A lone tryptophan marked one edge of the binding site on the target, the PqqA binding protein from Pseudomonadota. The binder was an 85-residue helical minibinder. Every structure and binding outcome described here was predicted by computation, not measured.

Target sequence: MGEPRRVAFDHSVPLSIAKYFRFQWEPAQNCHVLLYPEGMVKLPGSAGEIMKRVDGTKSLDSIVEALQSAFPEAPDLRADVVDFLEVAHGNGWIRPANAQ

Starting design: QSFETAASHIRKAIKKNKDLQNEKNKEAIKKVLEILYTASEEEFVPELEKLIKETKDEDEKKVLKKILKLLKKVLKKMKKEKKNQ

This is the structural model for those sequences.
């Protein structure tokens, strides 16, 4: 019997950071972080850049477009965005903004 | 800061390795990806070694050890390329 969770979220629906977390730049860590009551998740490099675009108005596809514009020299950018956002969704860091 | 990082190179190397693309390895690979997205580059090896030590399933542990070898190879190649620039 397959796991229901194995199905990826709808890439066309806007994404937001789950309310449990506060996303910010952390000078002490020299990277972006997600703060929550029990701790902190570091989001260095591409993780932080992708999460900066998770603002409740952009789907995965729109995030790819925004990042492609900001980083035109980066190859295979969509695959990195998909991989990261699936990790983030599985951990509950993000959610569909218009989920019923 | 560059969008392309050590993490992105290691992730691509994992995806190119057809032996790792077995469905049974999916959960192990997700754990490694989380390390790659949430740890600093110098922490990749220690964090993956910690994960291997904590893993009880011998088949999963073998997969993680294969990924560790690949990760070290990519990091060594990247360090060499930076010196040659």
């Amino acid at each position: 019997m397959g796991e229901p969770r194995r199905v990826a979220f709808d890439h066309s629906v806007p994404l937001s950071i789950a309310k449990y977390f506060r996303f910010q730049w952390e000078p002490a860590q020299n990277c972006h972080v997600l703060l929550y009551p029990e701790g902190m998740v570091k989001l260095p490099g591409s993780a932080g850049e992708i999460m900066k675009r998770v603002d409740g108005t952009k789907s995965l596809d729109s995030i790819v477009e925004a990042l492609q514009s900001a980083f035109p020299e980066a190859p295979d950018l969509r695959a990195d965005v998909v991989d990261f956002l699936e990790v983030a969704h599985g951990n509950g860091w993000i959610r569909p903004a218009n989920a019923q | 800061q560059s969008f392309e990082t050590a993490a992105s190179h290691i992730r691509k190397a994992i995806k190119k390795n057809k032996d790792l693309q077995n469905e049974k390895n999916k959960e192990a690979i997700k754990k490694v990806l989380e390390i790659l997205y949430t740890a600093s580059e110098e922490e990749f090896v220690p964090e993956l070694e910690k994960l291997i030590k904590e893993t009880k399933d011998e088949d999963e542990k073998k997969v993680l050890k294969k990924i560790l070898k690949l990760l070290k190879k990519v990091l060594k190649k990247m360090k060499k390329e930076k010196k040659n620039q």

In the starting model, binder F3 reached from the N-terminal loop into a largely nonpolar pocket formed by target S46, I50, L67, F71, A74, L77 and D80. On the binder's first helix, R11 formed salt bridges with target D80 and D83, and K15 with D83. Its second helix contributed E34, Y37 and T38, with T38 resting against the target's tryptophan, W93. Each candidate was made from, and compared with, the working design, meaning the best one so far.

F3->Y/T5->K/K15->I was expected to be a much weaker binder, and no reliable complex emerged. The mutations added a hydroxyl to the binder's pocket ring and removed the charge that had paired with target D83. Either could have been costly, whereas binder T5 had made no steady contact.

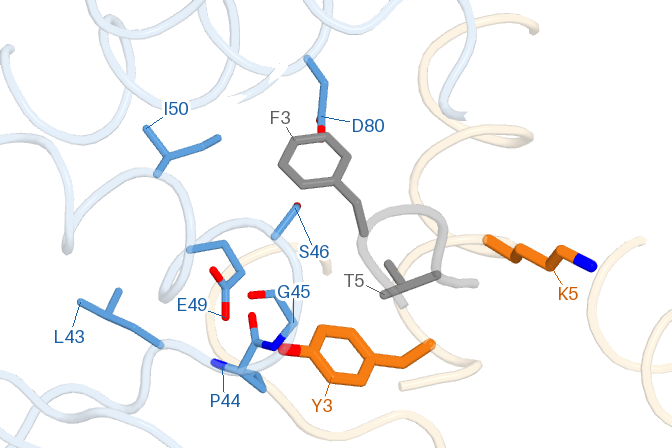
F3->Y/T5->K laid onto the earlier pose, with old side chains gray, new ones orange, and target residues including S46, I50 and D80 blue. The close-ups each come from a single predicted structure, whose polar contacts are dashed; a bond that most other predictions lack is treated as absent in the text.

With F3->W/T5->Q, predicted affinity fell sharply, and the binder could not be placed with confidence. Tryptophan is aromatic too, but its larger ring system may not have fitted between target I50, L67 and F71. The effect of the second loop mutation could not be separated.

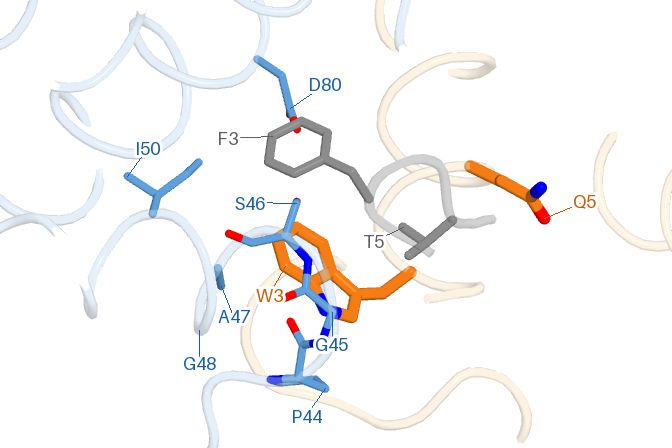
F3->W/T5->Q overlaid on the earlier pose, near target S46, I50 and D80.

F3->Q/L33->F was predicted to destabilize the complex severely, leaving its geometry uncertain. A polar amide was probably a poor substitute for the ring against target L67 and L77. The other mutation enlarged a second-helix residue that had only grazed target V87.

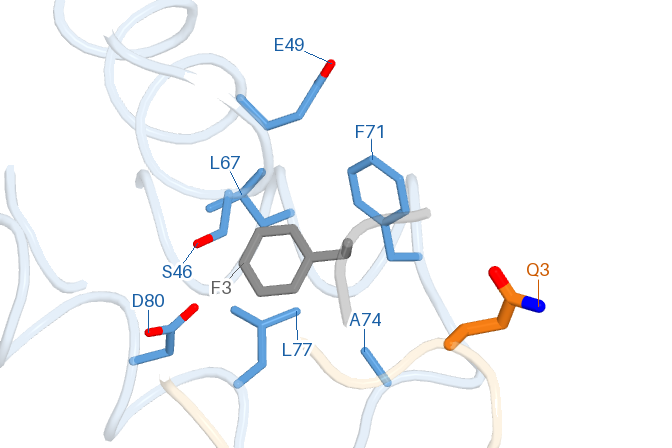
F3->Q on the earlier pose, among target L67, F71 and L77.

Predicted binding was far weaker for F3->L/K30->I. Binder L3 touched target S46, E49 and F71 but lacked the ring's contacts with I50, L67, A74, L77 and D80. The pose shifted, and binder E34 lost its hydrogen bond to target N91. Binder position 30 had no steady partner before or after, which suggested that the loss arose at the pocket, where nonpolar character alone seemed insufficient.

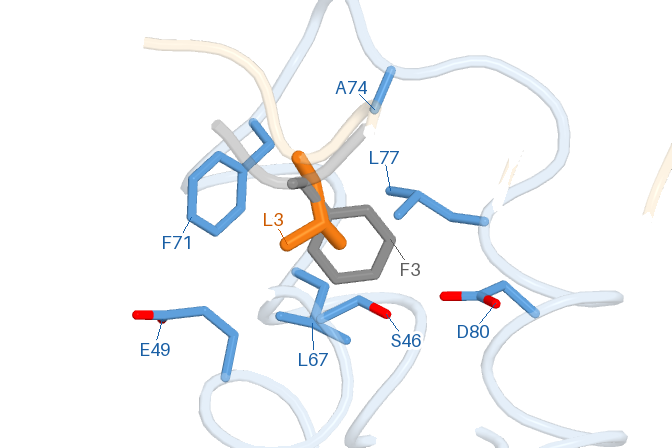
F3->L with target S46, E49, L67, F71 and L77.

For E27->P/Y37->I/E43->P, predicted binding was greatly reduced, with no dependable pose. Binder Y37 had lain against target A47, D83 and F84 and hydrogen-bonded to D80, while binder E43 had formed a salt bridge with target K42. Besides replacing both side chains, the candidate put prolines into the second and third helices, where they may have disturbed the fold.

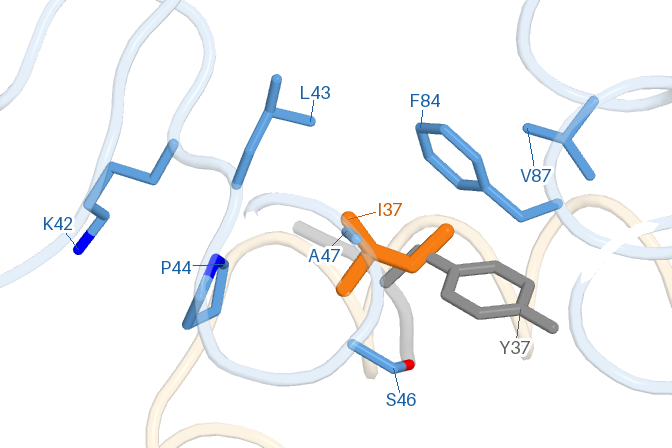
Y37->I superimposed on the earlier pose, beside target A47, F84 and V87.

F3->M/L33->Y/T38->Y brought a large fall in predicted affinity, and the model settled on no clear arrangement. Flexible methionine lacks the flat face that had occupied the pocket. The tyrosines may also have crowded the second helix, where binder L33 had lain near target V87 and binder T38 against target V41 and W93.

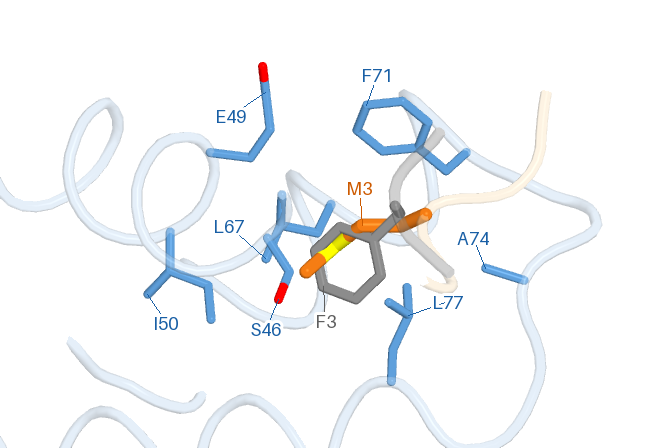
F3->M amid target I50, L67, F71 and L77.

Y37->M/L70->I was expected to bind far more weakly, and its placement was unreliable. Binder L70, in the fourth helix, had no lasting target contact. Losing the ring against target A47 and F84 was therefore the likelier cause, although an effect on the binder's fold remained possible.

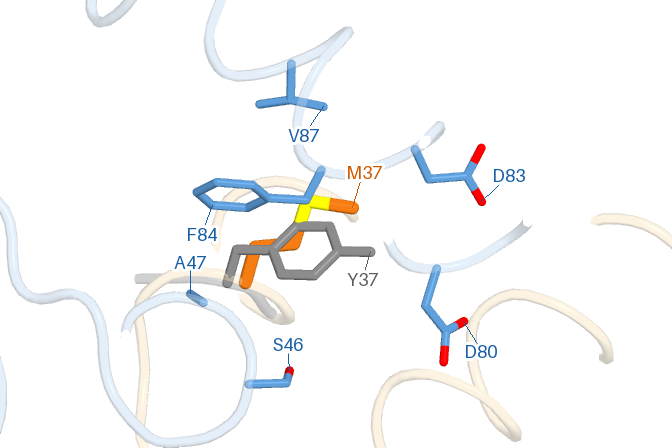
Y37->M beside target A47, D80, D83 and F84.

Predicted binding was much weaker after F3->N/T38->W, with no trustworthy pose. Asparagine is small and polar for the pocket the binder's ring had filled. The new tryptophan may have needed more room than threonine had used against target V41 and W93.

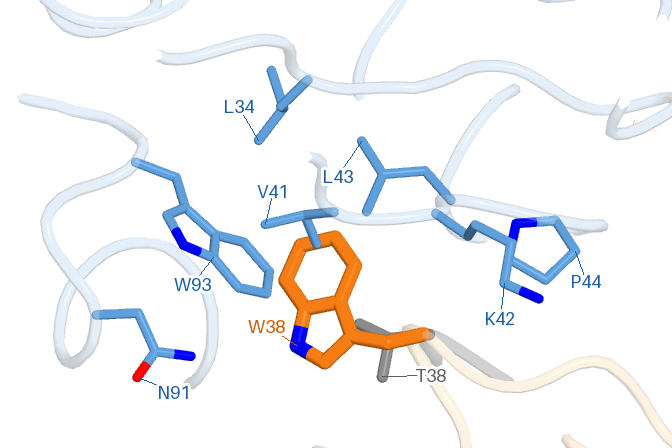
T38->W laid onto the earlier pose, near target V41, P44 and W93.

L33->F/A39->F was predicted to destabilize the complex greatly, and no firm pose was found. Binder L33 had only brushed target V87, as binder A39, in the loop after the second helix, had brushed target P44. Such light contacts did not explain the loss, though the added rings may have been too bulky.

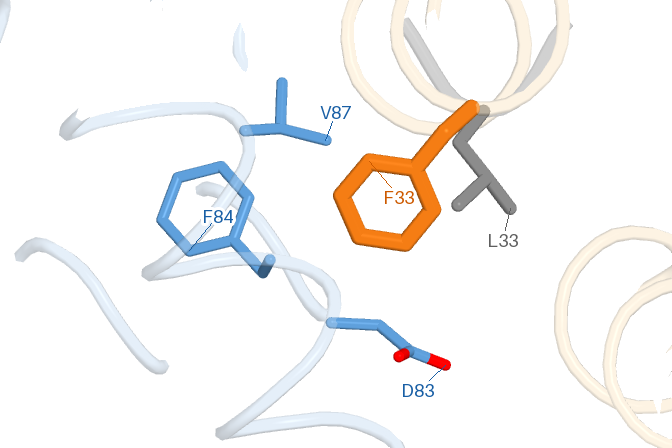
L33->F on the earlier pose, with target D83, F84 and V87.

With F3->K/T38->I, predicted affinity dropped steeply and the binding mode became uncertain. Burying a lysine's charge among target L67, F71 and L77 would probably be costly. Isoleucine kept threonine's branching but gave up its hydroxyl at the position that had faced target V41 and W93.

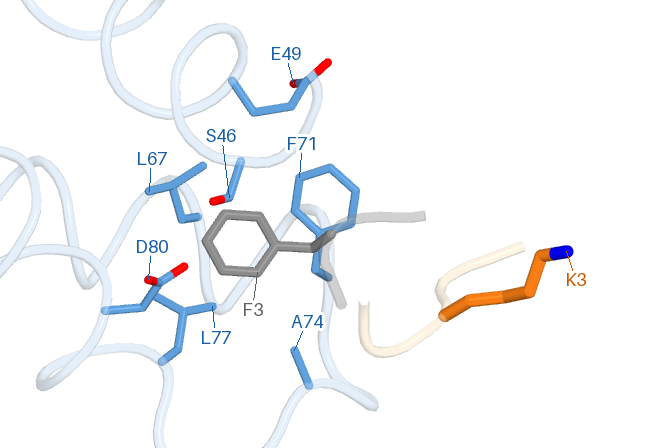
F3->K overlaid on the earlier pose, among target L67, F71, L77 and D80.

F3->Y/K30->Y left predicted binding much reduced, without a credible pose. Binder K30 had made no steady contact, and the salt-bridging K15 was retained this time. That strengthened the suspicion that the pocket disfavored even an added hydroxyl, though tyrosine was never tested there alone.

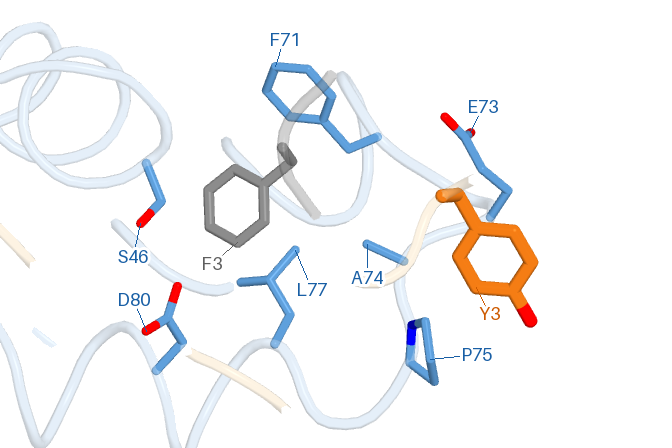
F3->Y on the earlier pose, near target F71, A74, L77 and D80.

E4->L/K12->Q/E34->D was expected to be a far weaker binder, and its contacts could not be read reliably. Binder E4 had rested on target P75, and binder K12 on target D76. Binder E34 had touched target V87 and hydrogen-bonded to N91, a surface the shorter aspartate might not reach. Any of these mutations could have contributed.

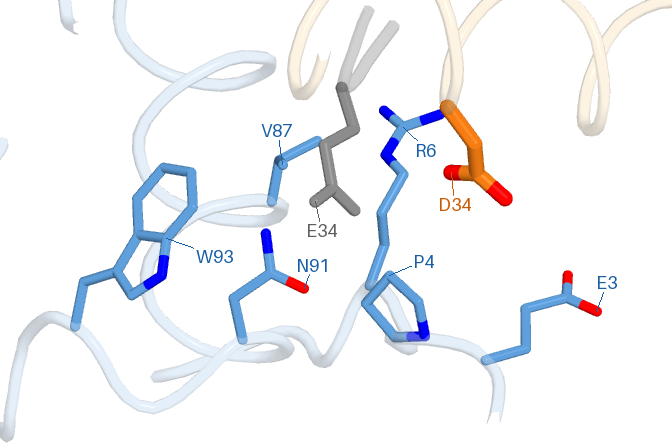
E34->D with target R6, V87, N91 and W93.

Predicted affinity fell heavily for F3->S/T38->S, leaving no well-defined complex. Both mutations removed nonpolar surface: the binder's ring from the pocket, and a methyl group from the residue against target V41 and W93. Serine was probably too small to fill the pocket.

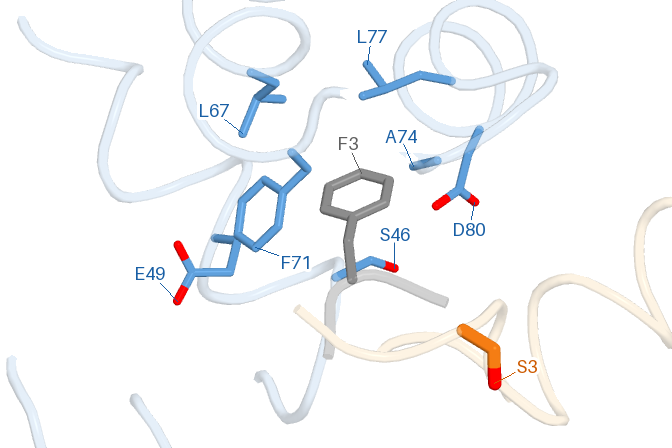
F3->S superimposed on the earlier pose, among target L67, F71 and L77.

For F3->N/T38->Q/A39->L, predicted binding was far weaker and the pose was unresolved. A small amide again replaced the pocket ring, while longer side chains near target V41, W93 and P44 may have added crowding. The working design was still the starting sequence.

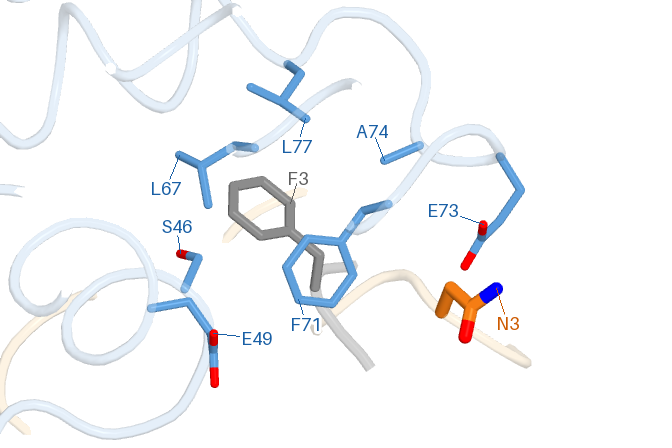
F3->N laid onto the earlier pose, near target S46, F71 and L77.

With S2->P/Y37->F, predicted binding was greatly improved. Binder S2 had lacked a steady partner, whereas P2 nestled against target G45, E49 and F71 and made a backbone-to-backbone hydrogen bond with S46. Proline's rigidity may also have steadied the loop carrying binder F3. Binder F37 kept the packing on target A47, D83 and F84 but lost tyrosine's contact and hydrogen bonds with D80, suggesting that the ring mattered more than the hydroxyl. Neither mutation was tested alone, and both entered the working design.

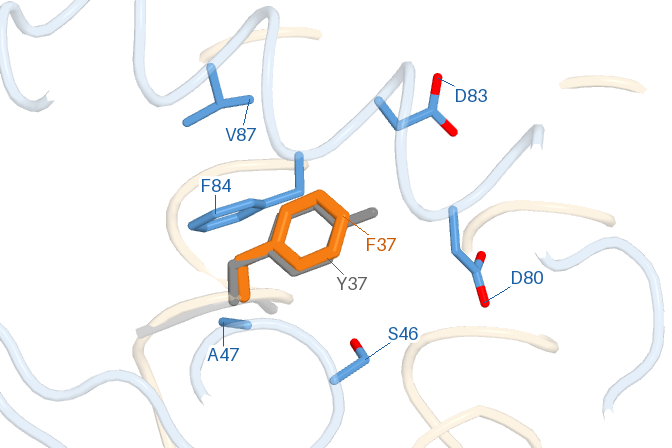
Y37->F beside target A47, D80, D83 and F84.

Q1->H/R11->G was predicted to destabilize the complex markedly. Binder R11 had lain against target A79 and formed salt bridges with D80 and D83, while glycine kept no steady contact and may have loosened the first helix. Binder H1 met target F71 and A74, where glutamine had only skimmed A74, and binder S8 gained a hydrogen bond to target D80. These gains apparently could not replace the arginine.

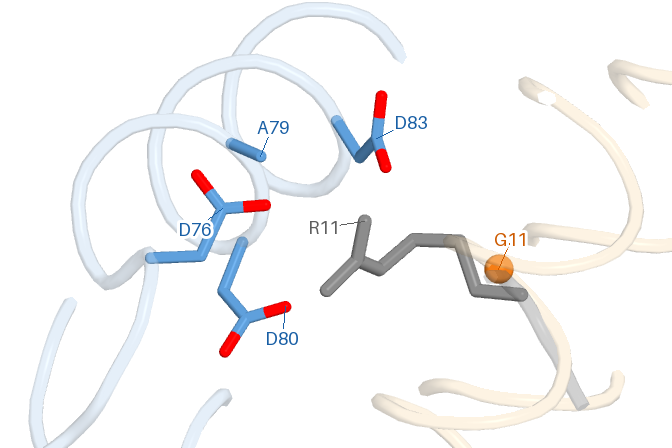
R11->G with target D76, A79, D80 and D83.

E4->M/E34->L/T38->N sharply reduced predicted binding and gave no reliable pose. In the working design, binder E4 had lightly touched target P75, binder E34 had met target V87, N91 and W93, and binder T38 had rested on target V41 and W93. Asparagine may have suited that nonpolar patch less well than threonine, but no single cause was isolated.

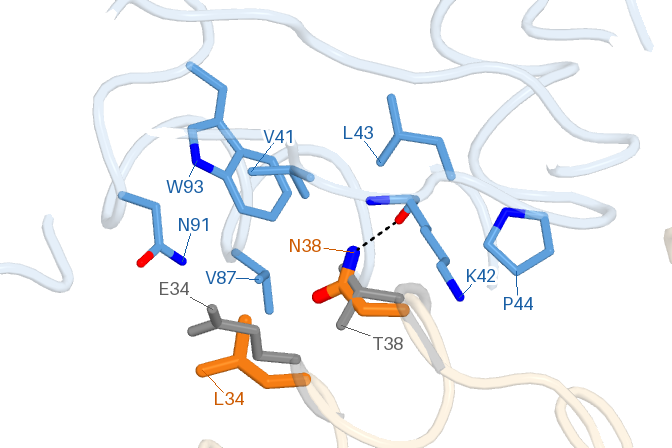
E34->L/T38->N near target V41, V87, N91 and W93.

For Q1->N/K30->A/E34->L, predicted affinity rose. Binder L34 gave up glutamate's hydrogen bond to target N91 and its contact with V87, packing instead against R5 and W93. Binder A30 also met target R5, where lysine had only grazed V87, and binder L33 now settled against target R6 and V87. Binder N1 remained peripheral, just brushing target E73 and A74. A less charged helix face may have fitted more closely, though the credit could not be divided. All three mutations were kept, and the result suggested that E34->L alone had not caused the preceding candidate's loss.

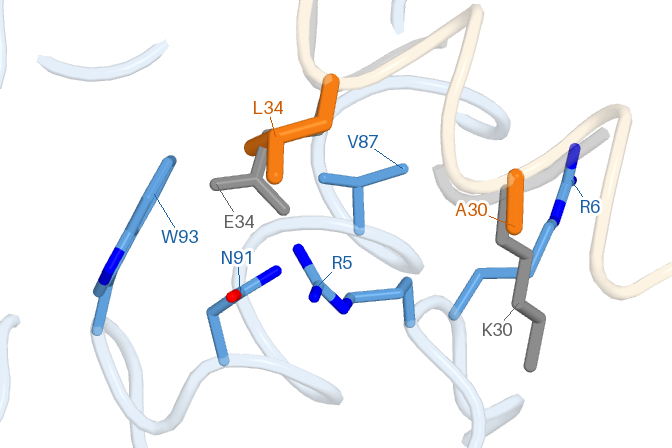
K30->A/E34->L with target R5, R6, V87 and W93.

That candidate was the best overall. It carried Q1->N/S2->P/K30->A/E34->L/Y37->F, had a confidently modelled interface, and was expected to be a much stronger binder than the starting design.

Final design: NPFETAASHIRKAIKKNKDLQNEKNKEAIAKVLLILFTASEEEFVPELEKLIKETKDEDEKKVLKKILKLLKKVLKKMKKEKKNQ

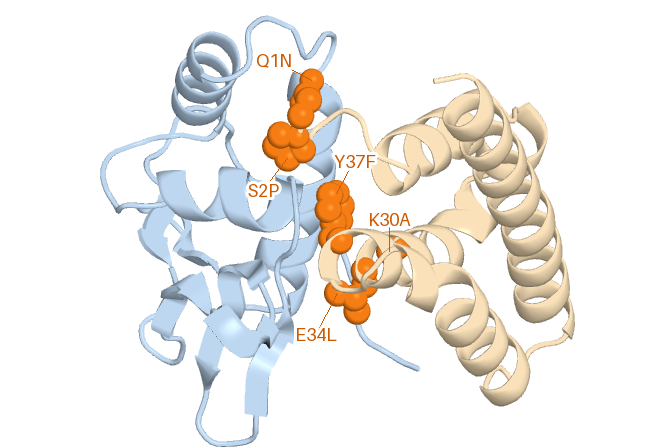
The whole final complex, with the target pale blue, the binder pale orange, and side chains that differ from the start as orange spheres.

For this target, the predictions favored phenylalanine at binder position 3, filling the pocket around target I50, L67, F71 and L77, with proline before it against target G45, E49 and F71. They also favored an aromatic ring at binder position 37, against target A47 and F84, with no need for a hydroxyl. Positive side chains at binder positions 11 and 15 complemented target D80 and D83. Along the second helix, the preferred face was modest in size and mostly nonpolar, with binder A30, L33, L34 and T38 covering target R5, R6, V41, V87 and W93.

The predictions disfavored every tested replacement of binder F3, whether larger, smaller, polar or charged. They also argued against losing the ring at binder position 37, removing the charges at 11 or 15, replacing T38, adding bulk at 33 or 39, and putting proline or glycine within helices. Because every candidate combined mutations, these preferences remained inferences, best supported at the repeatedly varied pocket phenylalanine.